How does an antibody grip a surface where exposed backbone and greasy side chains lie among charges of both signs? That was the problem posed by a patch of loops and strands on a DRBM domain-containing protein from Pleurotus. Every structure here was computed, and every verdict on binding came from a predicted interface, never from a measurement.

The target sequence was: MPGPPGYNYNSYKRAVHNWGQENGRNIVYETTPSGPASHQVWSCMIYVDGIPGFTGLASAYSKSGAEEAAATQFWAHRDTYA

The starting antibody Fv was: VH: DVQLQESGPSLVKPSQTLSLTCSVTGDSVDKLAWSWIRKFPGNRLEYMGYVANGGRTFYNPSLKSRISITRDTSKNQYYLDLNSVTTEDTATYYCANGNFSYWGQGTLVTVSA VL: DIVLTQSPATLSVTPGNSVSLSCRASQSIDLNLHWYQQKSHESPRLLIKFAFIPVSGIPSRFSGSGSGTDFTLSINSVETEDFGMYFCQQTEQLNFTFGGGTKLEIK

The two are predicted to dock like this:
Amino acid sequence: MPGPPGYNYNSYKRAVHNWGQENGRNIVYETTPSGPASHQVWSCMIYVDGIPGFTGLASAYSKSGAEEAAATQFWAHRDTYA
Amino acid sequence: DVQLQESGPSLVKPSQTLSLTCSVTGDSVDKLAWSWIRKFPGNRLEYMGYVANGGRTFYNPSLKSRISITRDTSKNQYYLDLNSVTTEDTATYYCANGNFSYWGQGTLVTVSA
Amino acid sequence: DIVLTQSPATLSVTPGNSVSLSCRASQSIDLNLHWYQQKSHESPRLLIKFAFIPVSGIPSRFSGSGSGTDFTLSINSVETEDFGMYFCQQTEQLNFTFGGGTKLEIK
């Protein structure tokens, strides 16, 4: 999954990491599988300074997909926490 | 285990400042965000704002000119000051941590002449 | 601000029966919806975070579902200790907002 258009990042997760460092914000990803072992859905929850905010879902075998989906959501709304 | 407890006056006169303290044990107010929430008569909940790491704050825009949330890391406490109160500020006030997993028991503040 | 509309306002149920409580958001909030229980004279208690993730220690009869704008809290086989108020909350964006609540009462 490519990073945000107009930026030199290879993923949204990388972009969000750098945003957090630049703005002094604590960014934590919590990623959880659900469903049967043969067909898991991964969900990712992002906390900003301990505050819950952003989520993402991906189908089975894609933990990184859920993380990238949550990061994409964060990136789109990053100014609401400024 | 984390515990939060609100303290302050139960009665405040209109035009005065409502001041509350949240005392925290089991975690440090120096880290992450710490929130204030209030519940009006009739069960309407309103998020008021937080103070976070480095003293950074967020305030509900409807309260922005009247609200201040501060902290004292040496006492492990954080505070709510709400200026120029009216009877519409009568509510039960809660402190809570940033992910809302721990809440204080709440304190009713009545604003009355 | 994102408006959360909870329905019904009051839900009467006989213990042992199952119920569903609805929360609708005025715009998509993805999975950033959380459910709270508040009994008389108590503080709110977080039950379900991020639409469907139960908080540790919450009875298994509570479950959450939905995404985007339509969310449901389900209580299978309601017990007498479950009566009280239920609120949803969004954390998609600041300012965070709460729904108006559903009162669960004994029939």

I'll call the heavy and light chains HC and LC, numbering each sequentially; residues without either prefix belong to the target. Each design was compared with the template, the best design up to that point.

We began with HC L32M, HC N99S and LC N32R. HC L32, in CDR-H1, lay against N26 and D49. HC N99, in CDR-H3, touched Y47 and made a backbone hydrogen bond with G50. LC N32, in CDR-L1, only grazed G53, F54 and T55. Relative to the template, predicted affinity rose, and all three mutations were carried forward. The HC replacements kept their contacts, while LC R32 hydrogen-bonded to the backbone of G53 through T55 and rested against F54, T55 and L57. Arginine's reach suits an exposed backbone, though this design alone could not assign credit.

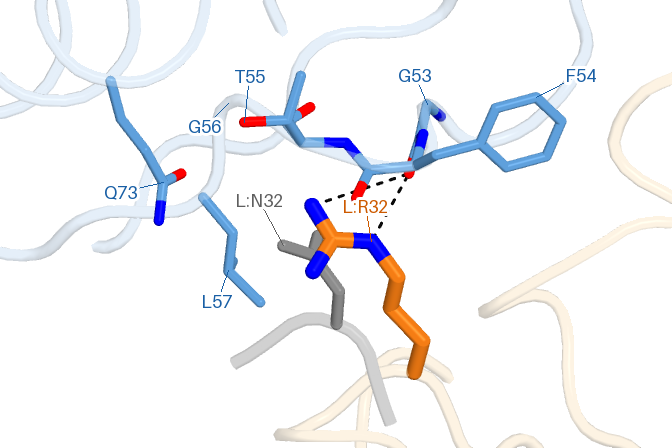
LC N32R beside target residues G53 through L57 and Q73, with the old side chain gray, the new one orange and the target blue. In every panel, a dashed line is a polar contact in that particular model; the discussion ignores those that don't recur across predictions.

Now consider HC G98K, at a CDR-H3 glycine that brushed G50, I51 and P52. It tended to worsen predicted binding severely. No reliable pose emerged, so I can only infer that lysine had too little room.

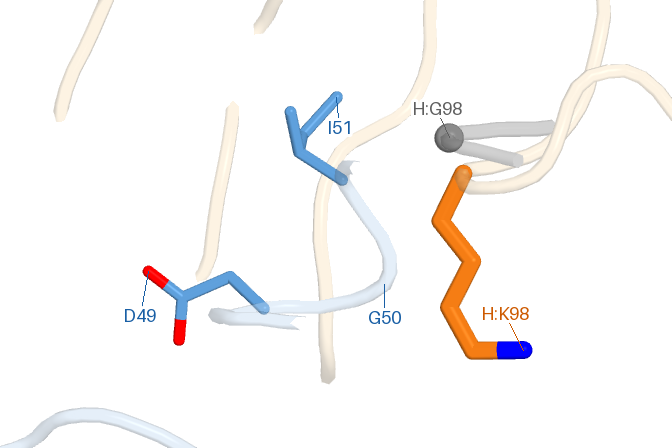
HC G98K laid onto the template's pose, near D49, G50 and I51.

Next came LC E92R, in CDR-L3, where the glutamate scarcely reached F54. The modelled association seemed to improve, and this became the template. Arginine scarcely reached F54 either, so the contacts did not explain the gain; longer-range electrostatics may have contributed.

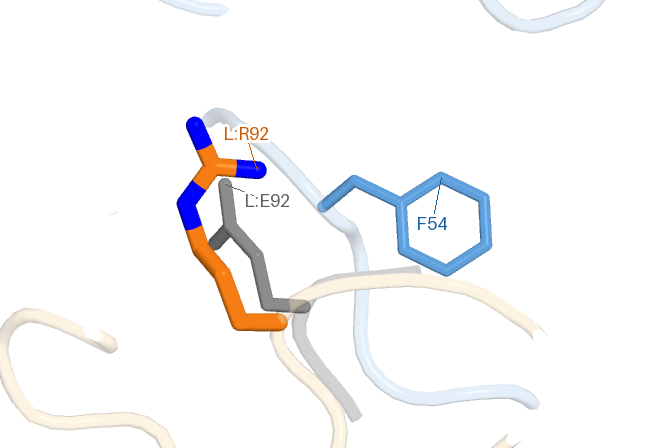
LC E92R near the target's F54.

HC G98I, LC R32N and LC L94K then came together. The glycine skirted G50 through P52, the arginine held the G53–T55 backbone, and the CDR-L3 leucine leaned on F54. Computationally, this design bound far less favorably than the template. Isoleucine met G50 and I51, but HC S99 lost its backbone bond to G50. LC N32 merely touched F54, and LC K94 found no steady partner. Any of these changes could have been costly.

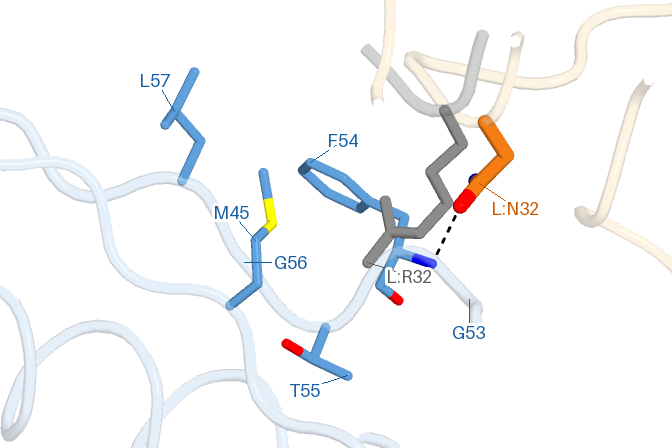
LC R32N with M45 and G53 through L57.

HC G98H was a single mutation at that same lightly touching glycine. Applied to the template, it strongly disfavored predicted binding. Histidine hydrogen-bonded to E30 and contacted Y47, but the pose shifted and HC M32 left N26 and D49. Lysine, isoleucine and histidine differ widely in chemistry, so their added bulk, or the loss of glycine's backbone freedom, was the likely common problem.

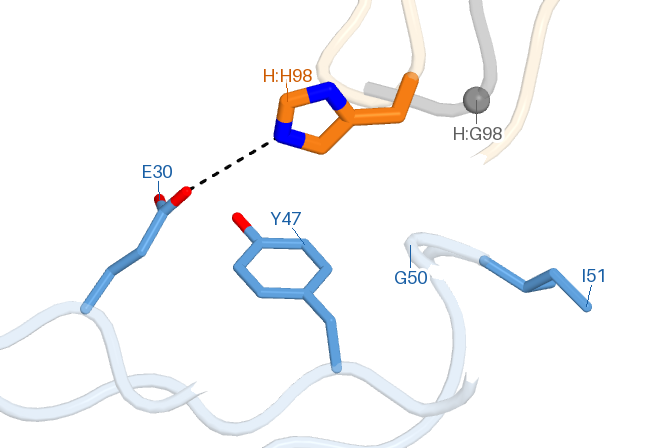
HC G98H among E30, Y47, G50 and I51.

The next design combined LC R32N, LC T91V and LC R92Y. LC R32 gripped the G53–T55 stretch, LC T91 sat against P52, and LC R92 grazed F54. Together they were predicted to be highly detrimental. Valine retained P52 and tyrosine reached F54, but asparagine bonded only to G53, and LC L94 and LC F96 both lost F54. The new aromatic contact apparently could not make up for the rest.

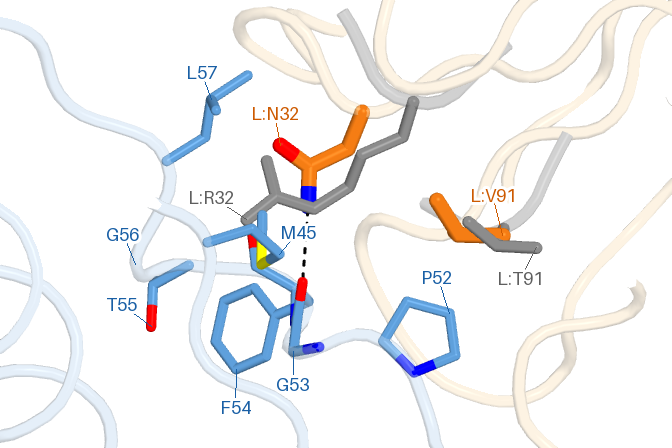
LC R32N and LC T91V with M45 and P52 through L57.

Consider HC G55D, in CDR-H2, where the glycine had no lasting target contact. Predicted affinity was neither raised nor lowered appreciably, and the template stayed. Aspartate made no lasting contact either, presumably because this position lay outside the interface.

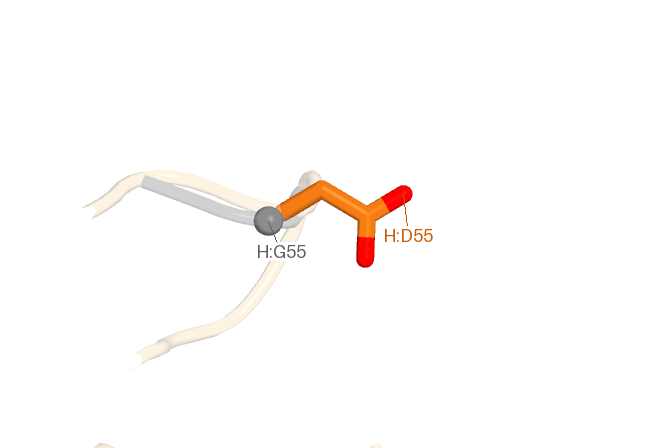
HC G55D, with no target residue close enough to draw.

Then take LC F96L, at a CDR-L3 ring that rested on both I51 and F54. It tended to weaken modelled binding sharply. Leucine lost F54 and hardly reached I51. Being hydrophobic was apparently insufficient; spanning those residues seemed to need the ring's breadth.

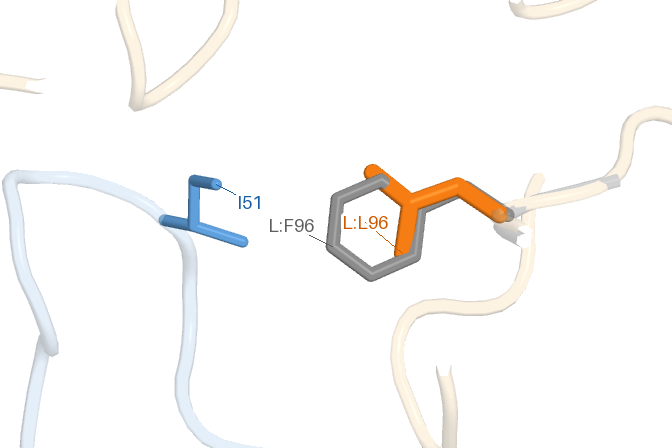
LC F96L near I51, with the old binder laid onto the new pose.

HC M32L restored the original residue where methionine contacted N26 and D49. The predicted association seemed to hold, and the template kept methionine. Leucine touched the same partners, which suggested that this position had contributed little to the first design's gain.

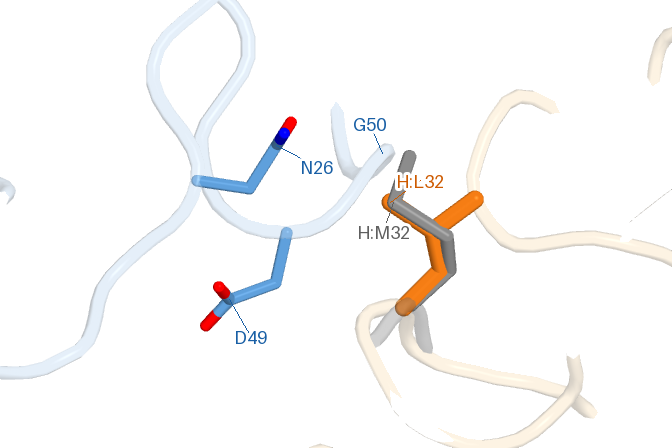
HC M32L beside N26, D49 and G50.

LC R32L changed only the arginine that bonded to the G53–T55 backbone and lay over F54 and T55. Computationally, this design bound less favorably than the template. Leucine kept contact with T55, but its side chain cannot donate hydrogen bonds. Here was isolated evidence for the arginine, whose value probably came from pairing polar bonds with a long packing surface.

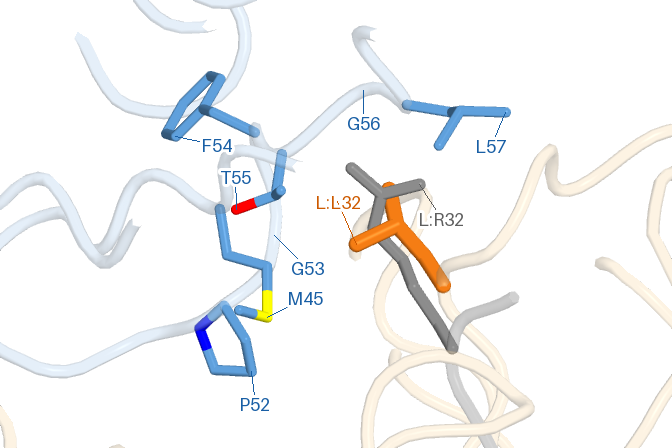
LC R32L with M45 and P52 through L57.

HC A52T altered a CDR-H2 alanine that had no steady partner. Applied to the template, it favored predicted binding and was carried forward. Threonine nestled against D49, perhaps filling a small gap. That was only a tentative explanation, since HC A33 lost its backbone bond to D49, HC N53 its bond to G24, and LC F50 its contact with P52.

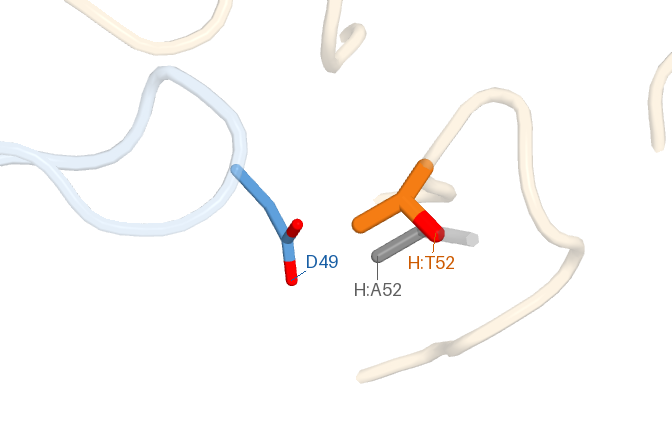
HC A52T next to D49.

Then came HC R56E, LC R32L and LC F96M. HC R56, in CDR-H2, lay against the like-charged R25; LC R32 bonded to the G53 and T55 backbone; LC F96 spanned I51 and F54. The combination was predicted to be very detrimental. The pose shifted, and glutamate barely approached R25 despite its complementary charge. Leucine touched only G53, and methionine only I51. The LC losses echoed earlier single mutations, so the charge reversal could not be judged separately.

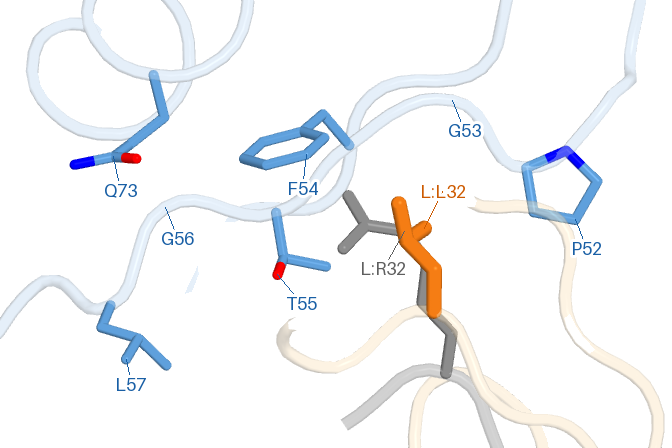
LC R32L with P52 through L57 and Q73.

Consider LC R32N, LC Q93A and LC L94V together. The arginine held the backbone and covered F54, T55 and L57; the glutamine grazed F54, and the leucine pressed against it. Predicted affinity fell steeply. Asparagine only skimmed the loop, alanine had no steady contact, and valine just brushed A82. LC F96 also lost F54. These shorter side chains probably loosened the hold on that region collectively.

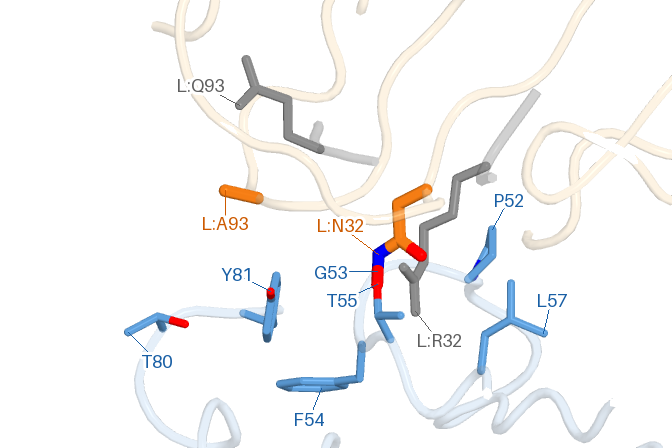
LC R32N and LC Q93A with P52 through T55, L57, T80 and Y81.

Now take HC S99D, where serine touched Y47 and bonded backbone to backbone with G50. It tended to worsen predicted binding. Aspartate preserved both interactions, so the contacts offered no explanation. A partly buried negative charge, on a face already carrying E30 and D49, was one possible cost.

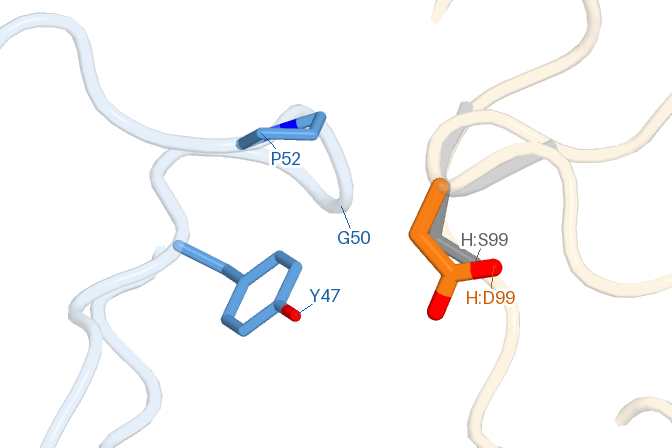
HC S99D among Y47, G50 and P52.

HC R56Q, LC F50L and LC T91W changed the arginine against R25, the CDR-L2 ring lying across M45, Y47 and L57, and the threonine on P52. The modelled association seemed to deteriorate greatly. Glutamine hydrogen-bonded to R25 and tryptophan reached M45 as well as P52, but leucine retained only L57. Lost aromatic coverage or crowding by tryptophan could have been responsible; neither was tested alone.

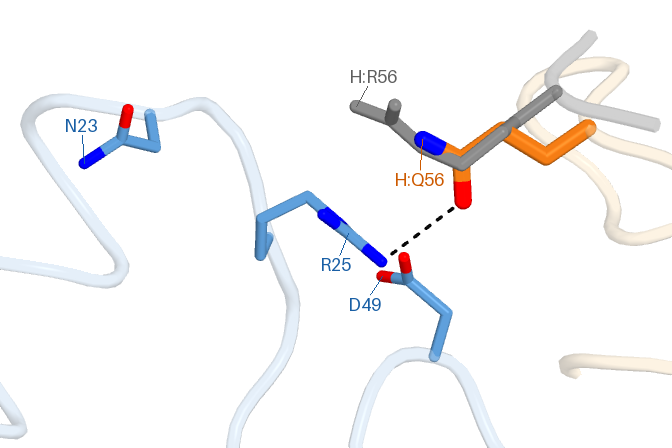
HC R56Q with N23, R25 and D49.

The best design overall was therefore the template carrying HC L32M, HC A52T, HC N99S, LC N32R and LC E92R. It was predicted to bind far better than the start, with a confidently modelled interface.

Its sequence was: VH: DVQLQESGPSLVKPSQTLSLTCSVTGDSVDKMAWSWIRKFPGNRLEYMGYVTNGGRTFYNPSLKSRISITRDTSKNQYYLDLNSVTTEDTATYYCANGSFSYWGQGTLVTVSA VL: DIVLTQSPATLSVTPGNSVSLSCRASQSIDLRLHWYQQKSHESPRLLIKFAFIPVSGIPSRFSGSGSGTDFTLSINSVETEDFGMYFCQQTRQLNFTFGGGTKLEIK

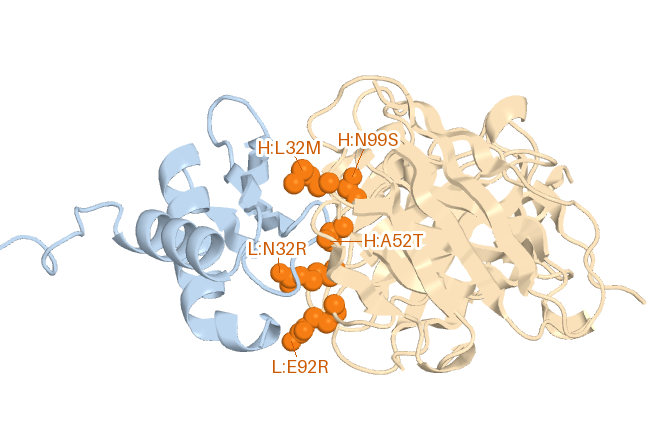
The final complex, with the target pale blue, the binder pale orange and the side chains that differ from the start as orange spheres.

So what did this target want? The predictions favored a firm hold on the loop from D49 to G56: arginine at LC 32 to bond with its backbone, phenylalanine at LC 96 across I51 and F54, and glycine at HC 98. They preferred threonine to alanine at HC 52, arginine to glutamate at LC 92, and serine to aspartate at HC 99. LC L94 on F54 and LC F50 across M45, Y47 and L57 looked worth keeping, though they changed only in combinations. The salt bridge from LC K49 to E30 and the contacts of HC A33 and HC Y50 with I51 persisted in the final model, untested. HC 32 accepted leucine or methionine, and HC 55 tolerated aspartate. Above all, the predictions argued against adding bulk at HC 98, shrinking LC 96, or giving up the backbone hydrogen bonds at LC 32.